# Design review: a nanobody against a bacterial DUF4160 protein

The target was a bacterial DUF4160 domain-containing protein, of which this sequence may be a single domain.

Target sequence: MPTVLRIDGLRFVIWPNDHAPPHVHVWSADAEATIALGAAGGYPRLRENRRMRRVDLVRALEAAYEHRVLLLRRWREIHG

Starting nanobody: QVKLEESGGGLVQAGRSLRLSCAASEHILSLLAMGWFRQAPGKERESVAVIATRIDFTSYADSVKGRFTISRDNAKKTLYLQMNSLKPEDTAVYYCAALSRSSYEFDSWGQGTQVTVSS

Predicted structure:
């Protein structure tokens, strides 16, 4: 199951076939953004946006920041 | 609700610069984001720039990239828009807006400040 976090209408996905460096795909309805999680101590950064509105991008980046420990742990669990 | 008050608008010659300020009634960190929007006569209001309050994220409309810079001073509860290389098509009423953490849309708006760019 690729969804690793669901919050505020956002769905965070880590695919088993994704490549380093660590990142997540975030969905809001049919819009998608890809967010790099960053190294330790770094902030998440937008990597690619496919139709996500600026409001939803801010919400996605804030959530990635708030939950970065969980997301990085799930990345390591999935990718070793 | 946060109260927002814009200042710094006016008449300016094309090619010149102008800096807009927006004073907020509450601590900026209580908000998710702030932004600048503008509306020219007969046109829909458009997003100009957005800045997150707790993370390093800014976003700009294509028409202003490289010319405009959004910034914030959390201690002063103030949002800024530095507008360089102004063009007549930048003429509009500029609005400061805030996105509360509980909302999915910008939900607080200033009354606007007029920017007029003459040839």
């Amino acid at each position: 199951m690729p969804t690793v976090l669901r919050i505020d209408g956002l769905r965070f996905v880590i695919w088993p076939n994704d490549h380093a460096p660590p990142h997540v795909h975030v969905w809001s309805a049919d819009a998608e953004a890809t967010i790099a999680l960053g190294a330790a101590g770094g902030y998440p950064r937008l990597r690619e946006n496919r139709r996500m509105r600026r409001v939803d991008l801010v919400r996605a980046l804030e959530a990635a920041y708030e939950h970065r420990v969980l997301l990085l742990r799930r990345w390591r669990e999935i990718h070793g | 609700q946060v109260k927002l008050e814009e200042s710094g608008g006016g008449l300016v010659q094309a090619g010149r610069s102008l800096r807009l300020s927006c004073a907020a009634s509450e601590h900026i960190l209580s908000l998710l984001a702030m932004g600048w929007f503008r509306q020219a006569p007969g046109k829909e209001r458009e997003s100009v720039a957005v800045i997150a309050t707790r993370i390093d994220f800014t976003s700009y409309a294509d028409s202003v990239k490289g010319r405009f810079t959004i910034s914030r001073d959390n201690a002063k509860k103030t949002l800024y828009l530095q507008m360089n290389s102004l063009k007549p098509e930048d003429t509009a009423v500029y609005y400061c807006a805030a996105l509360s953490r509980s909302s999915y849309e910008f939900d607080s708006w200033g009354q606007g400040t007029q920017v007029t760019v003459s040839s």

The site centred on a helical stretch of the target, R54 to E66, which mixed charged and hydrophobic side chains. Numbering is sequential along each chain and follows no antibody scheme, and residues belong to the binder unless assigned to the target. Every structure and binding effect described here was computed, not measured. Each variant was built on the best design so far, the incumbent, and compared with it.

## 1. I55G

I55, in CDR2, rested against target L61 and Y65. With I55G, the binder was predicted to bind far less readily, and the starting design stayed. The variant could not be placed reliably on the target. Glycine probably gave up important hydrophobic contact and may also have loosened the loop.

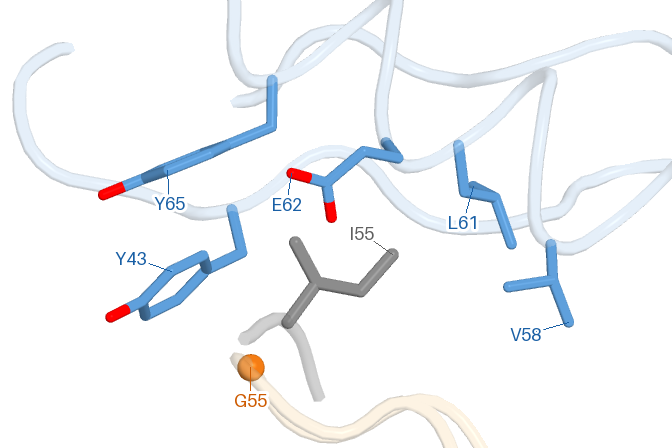
I55G is laid onto the earlier pose, with the old side chain gray, the new residue orange and target Y43, L61 and Y65 blue. Dashes in these pictures mark polar contacts in a single prediction; only those that persist from model to model count as bonds in the text.

## 2. L32Y and Y104R

L32 in CDR1 touched target V58, R59 and E62, while Y104 in CDR3 lay against target R59 and made a backbone hydrogen bond to target R53. The binder bearing L32Y and Y104R was predicted to stick better and became the incumbent.

Y32 hydrogen-bonded to target E66, and R104 to the backbone of target D8, despite sitting near the like charge of target R59. Binder T53 and R54 gained backbone hydrogen bonds to target E62, which lost its salt bridge with binder R101. The added polar contacts may explain the gain, but neither mutation was tested alone.

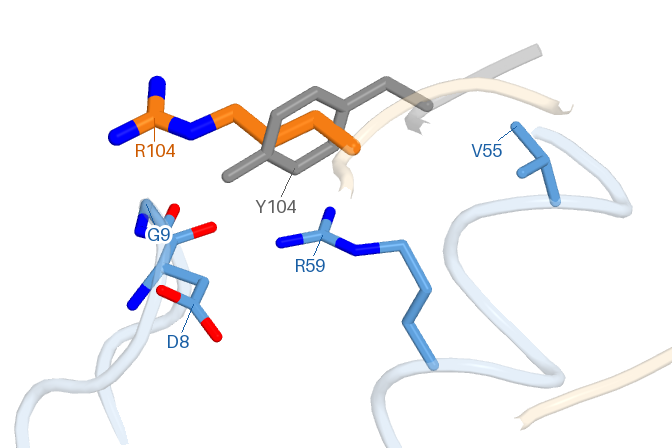
Y104R is shown with target D8, G9, V55 and R59.

## 3. S102N

S102 in CDR3 only grazed target D8. Under S102N, the modelled interaction was essentially unaffected, and the mutation was not kept. Asparagine made the same marginal contact, apparently adding nothing that serine lacked.

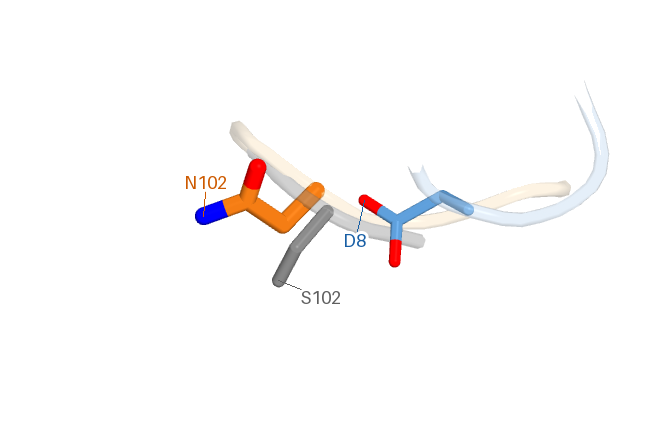
S102N is shown beside target D8.

## 4. T53I, S59L and R104Q

T53 hydrogen-bonded to target E62, S59 to target R54, and R104 to the backbone of target D8. Given T53I, S59L and R104Q, the binder was expected to bind far worse, and the incumbent stood.

I53 had no lasting contact, L59 touched target R54 without a hydrogen bond, and Q104 traded target D8 for a backbone bond to target R53. Y32 also lost its bond to target E66. The combined loss of polar contacts was a plausible cause.

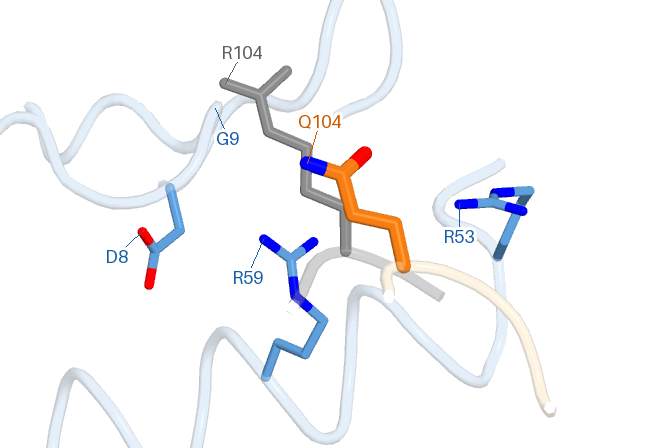
R104Q is shown with target D8, G9, R53 and R59.

## 5. A52V, F57P and S102L

A52 sat against target E62, F57 covered target L57, V58 and L61, and S102 brushed target D8. The A52V, F57P and S102L variant showed far poorer predicted binding and was dropped. No dependable pose emerged. Removing the aromatic ring from a hydrophobic patch was a likely cost, though the other mutations may have contributed.

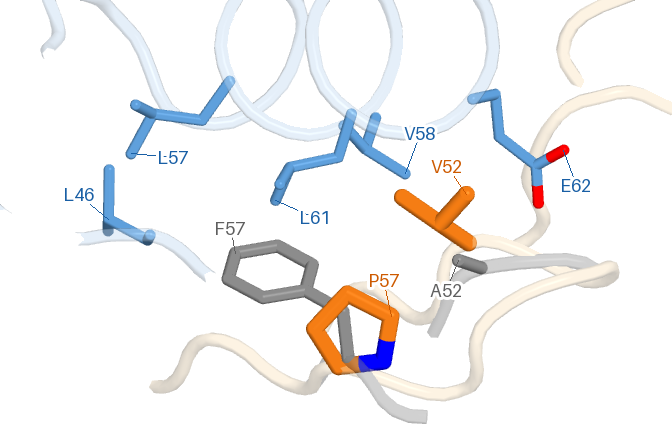
F57P and A52V are laid onto the earlier pose beside target L46, L57, V58, L61 and E62.

## 6. D56P

D56 in CDR2 had no consistent partner on the target. With D56P, the binder ranked above the incumbent in predicted binding and replaced it. P56 now leaned on target Y43. Proline probably offered that ring a better nonpolar surface than aspartate, and it may have steadied the loop between I55 and F57.

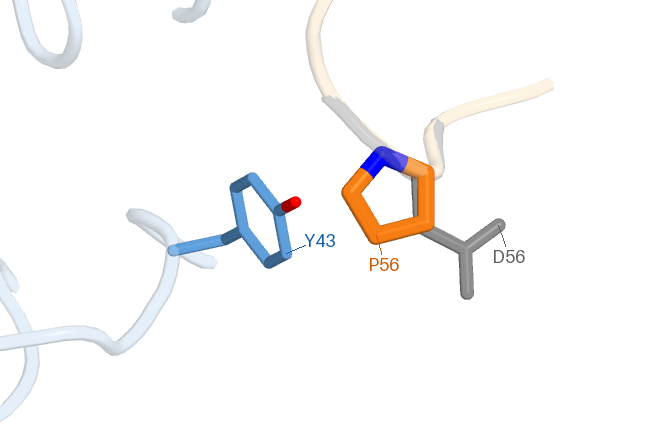
D56P is shown beside target Y43.

## 7. S59P, E105N and F106Q

S59 touched target R54, E105 formed a salt bridge with target R53, and F106 met target V55. Carrying S59P, E105N and F106Q, the binder was predicted to bind more readily, and all three were carried forward.

P59 reached target V58 as well as target R54, while N105 and Q106 held no stable contact. In the framework, F37 now met target V55 and S47 gained a backbone hydrogen bond to target R54. Y32 moved its hydrogen bond from target E66 to the backbone of target R59. This reseating may have outweighed the lost CDR3 contacts.

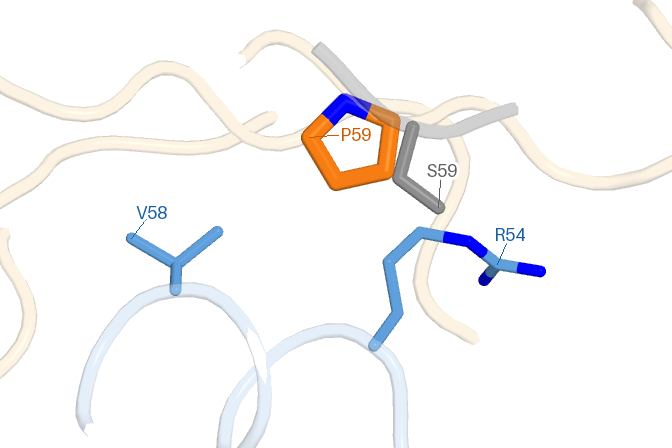
S59P is shown with target R54 and V58.

## 8. P59A and S103L

P59 lay against target R54 and V58, and S103 skimmed target D8, D56 and R59. The binder bearing P59A and S103L was predicted to stick about as well as the incumbent, which stayed. A59 lost target V58, but A33 picked it up, and L103 met target G9 and R59. Gains and losses seemed to cancel.

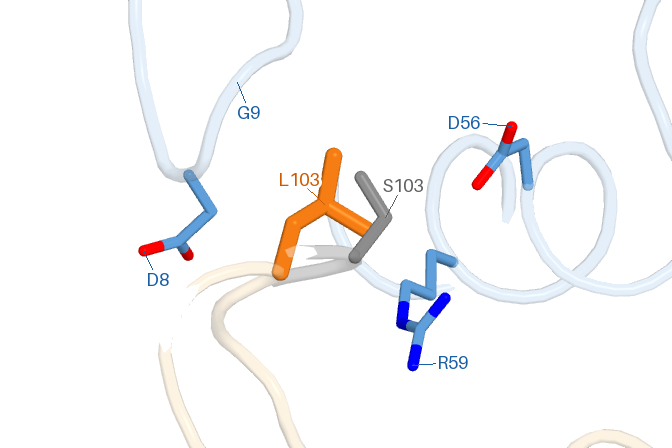
S103L is shown with target D8, G9, D56 and R59.

## 9. V50A and S103T

V50 contacted target R54 and V58, while S103 sat at the fringe of target D8, D56 and R59. Under V50A and S103T, the computed interaction was about the same, and neither was kept. A50 retained only faint contact, whereas T103 made a backbone-to-backbone hydrogen bond with target D8 and touched target L10. Either both changes were mild or they offset each other.

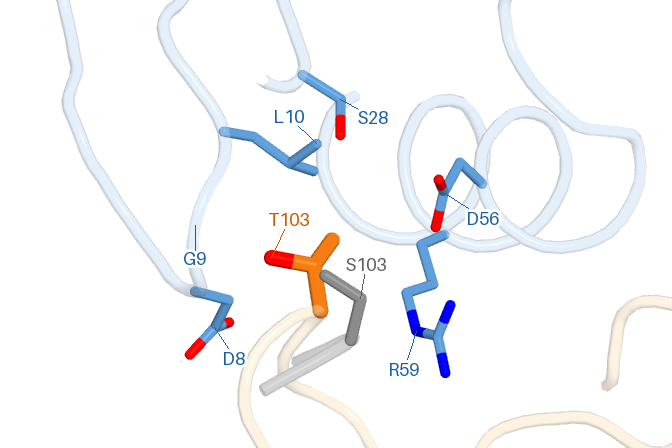
S103T is shown with target D8, G9, L10, D56 and R59.

## 10. R101Y

R101 in CDR3 formed salt bridges with target D8 and E66. Given R101Y, the binder was expected to bind worse, so arginine stayed. Y101 settled against target R59 and E62, and Y32 lost its contacts with both. A neutral ring could not replace the charge pairing, and it appeared to displace Y32 as well.

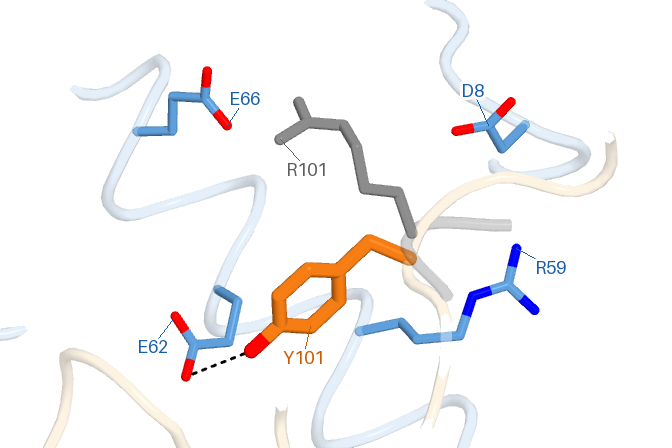
R101Y is shown with target D8, R59, E62 and E66.

## 11. P56I, F57M and R101N

P56 touched target Y43, F57 nestled among target L46, L57, V58 and L61, and R101 paired with target D8 and E66. The P56I, F57M and R101N variant showed far poorer predicted binding and was discarded. Its placement was too uncertain to read contacts from. Disturbing the hydrophobic CDR2 patch while removing a useful charge probably compounded the damage.

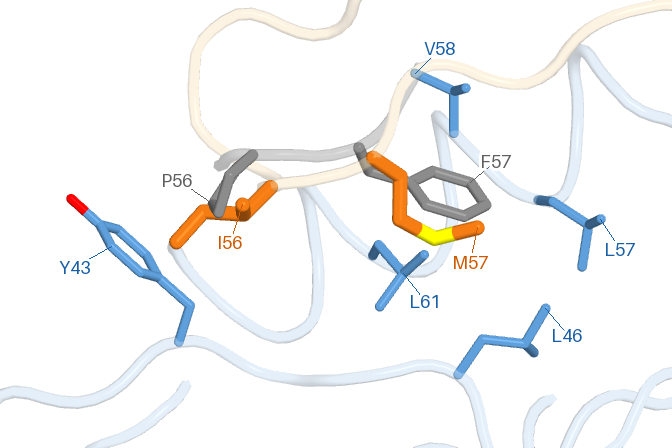
F57M and P56I are laid onto the earlier pose beside target Y43, L46, L57, V58 and L61.

## 12. P56K, P59I and S103R

P56 met target Y43, P59 met target R54 and V58, and S103 lightly touched target D8, D56 and R59. With P56K, P59I and S103R, the binder ranked below the incumbent in predicted binding and was set aside.

R103 gained a salt bridge with target D56 and a hydrogen bond to target S28. However, K56 left target Y43, I59 missed target V58, and Y60 lost its backbone bond to target R54. The new polar contacts apparently could not repay the losses around CDR2.

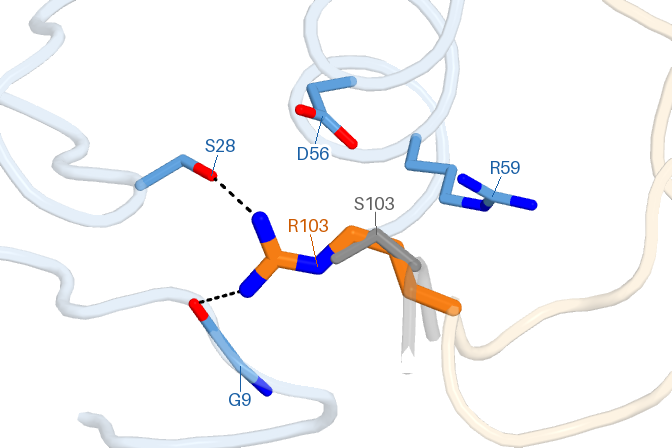
S103R is shown with target G9, S28, D56 and R59.

## 13. Y32T, S100L and D107L

Y32 hydrogen-bonded to the backbone of target R59 and A63. Target R59 also took a backbone hydrogen bond from S100 and a salt bridge from D107. Carrying Y32T, S100L and D107L, the binder was predicted to bind much as before, and the incumbent remained.

T32 touched only target E62, L100 disengaged, and L107 met target V55. R104 replaced R101 in the salt bridge with target D8. Such rearrangement may have compensated, but the contacts did not fully explain the tolerance.

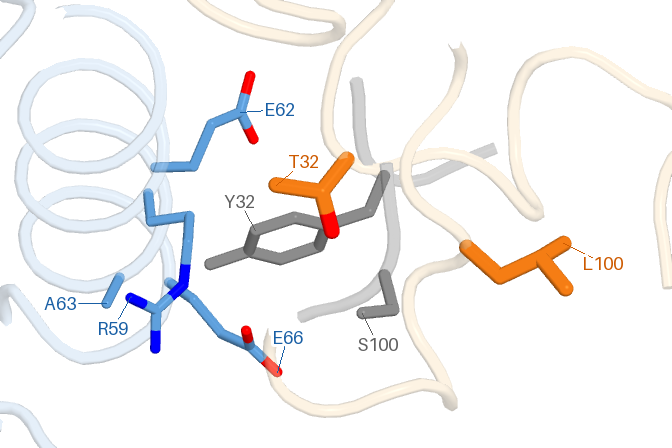
Y32T and S100L are shown with target R59, E62, A63 and E66.

## 14. Y32L and P59S

Y32 engaged target R59, E62 and A63, and P59 touched target R54 and V58. The binder bearing Y32L and P59S, both returns to starting residues, was predicted to stick worse and was not kept. L32 held only target E62, while S59 hydrogen-bonded to target R54 but lost target V58. Both positions had tolerated other changes, so the cost may have lain in these particular residues or their combination.

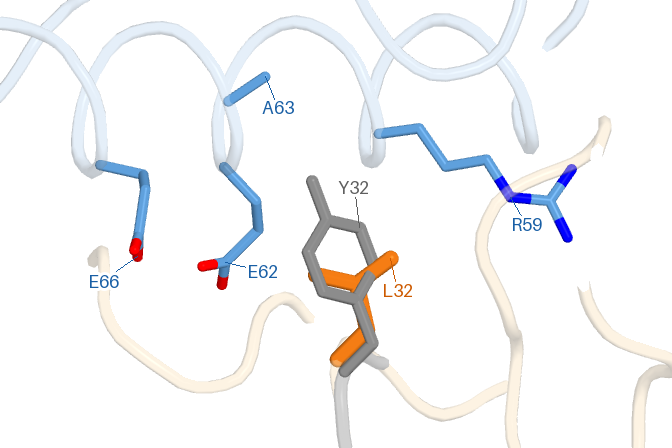
Y32L is shown with target R59, E62, A63 and E66.

## 15. T53S, P59I and S100T

T53 and S100 made backbone hydrogen bonds to target E62 and R59 respectively, and P59 rested on target R54 and V58. Under T53S, P59I and S100T, the modelled interaction was disfavoured, and the incumbent held.

Both backbone bonds survived, but I59 lost target V58, and V50, I55 and F57 each shed some contact. A bulky, branched residue at 59 may have unsettled CDR2, as in variant 12, although P59I was never tested alone.

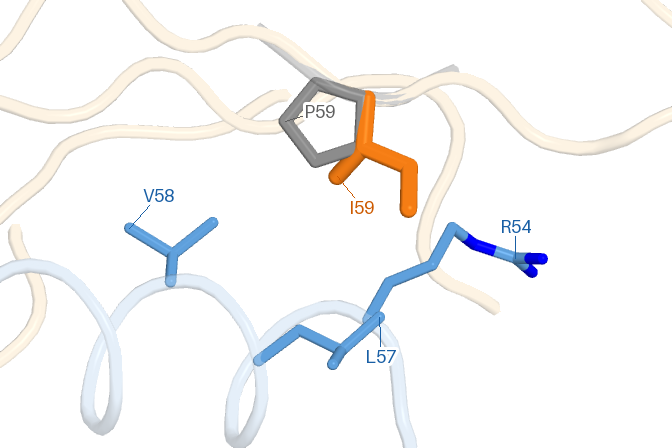
P59I is shown with target R54, L57 and V58.

## 16. L99G

L99 in CDR3 lay against target V55. Given L99G, the binder was expected to bind far worse, and leucine stayed. G99 made no lasting contact, S100 lost its bond to target R59, and the contacts of Y32 shifted. Variant 13 had moved L99 off target V55 without a net penalty, so the leucine probably also supported the shape of CDR3.

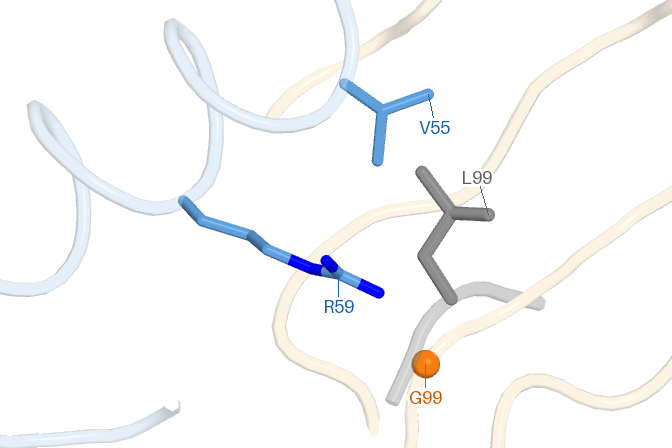
L99G is shown with target V55 and R59.

## 17. I55L, S100G and S103G

I55 contacted target Y43, L61, E62 and Y65, S100 made a backbone bond to target R59, and S103 grazed target D8, D56 and R59. The I55L, S100G and S103G variant showed far poorer predicted binding and was rejected.

L55 kept the same partners, but G100 disengaged, G103 merely brushed target D8, and R101 and S102 lost their bonds to that aspartate. The glycines may have made CDR3 too flexible, though a poorer fit of leucine could not be excluded.

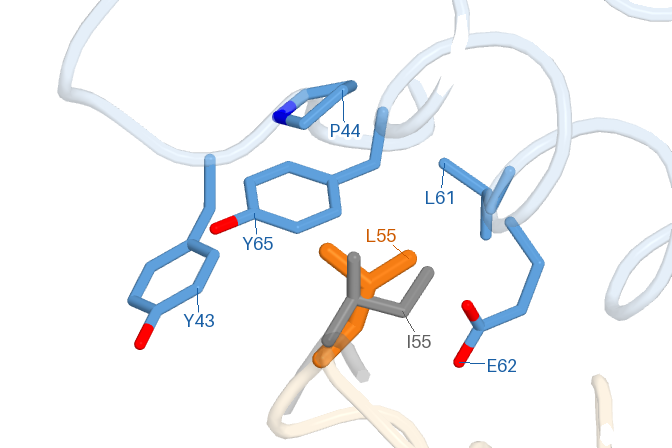
I55L is shown with target Y43, P44, L61, E62 and Y65.

## The final design and what the target wants

The best design was variant 7, which carried L32Y, D56P, S59P, Y104R, E105N and F106Q. It was predicted to bind far better than the start, and its interface was modelled with confidence.

Final sequence: QVKLEESGGGLVQAGRSLRLSCAASEHILSLYAMGWFRQAPGKERESVAVIATRIPFTPYADSVKGRFTISRDNAKKTLYLQMNSLKPEDTAVYYCAALSRSSRNQDSWGQGTQVTVSS

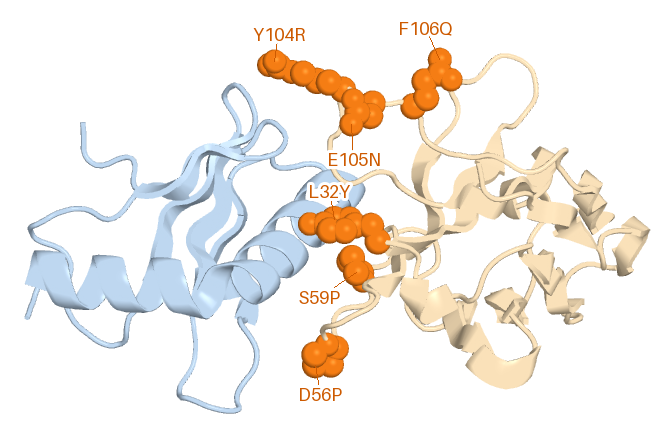
The final complex is shown with the target pale blue, the binder pale orange and the side chains that differ from the start as orange spheres.

The predictions favoured a hydrophobic CDR2 surface, with I55, P56 and F57 covering target Y43, L46, L57, V58, L61 and Y65, and further nonpolar side chains, L99 and F37, over target V55. They also favoured positive charge facing the acidic residues: binder R101 paired with target D8 and E66, and binder R54, never mutated, with target E62 and E66.

On the weaker evidence of combined mutations, they favoured compact, nonpolar proline or alanine at binder position 59, and tyrosine at 32, where threonine was also tolerated. Positions 102 and 103 accepted some substitutions without benefit.

The changes to avoid, by these predictions, were glycine at 55 or 99 and loss of the charge at 101. Further glycines in CDR3, bulky residues at 59, and replacement of P56 or F57 also looked unfavourable, though each was seen only alongside other mutations.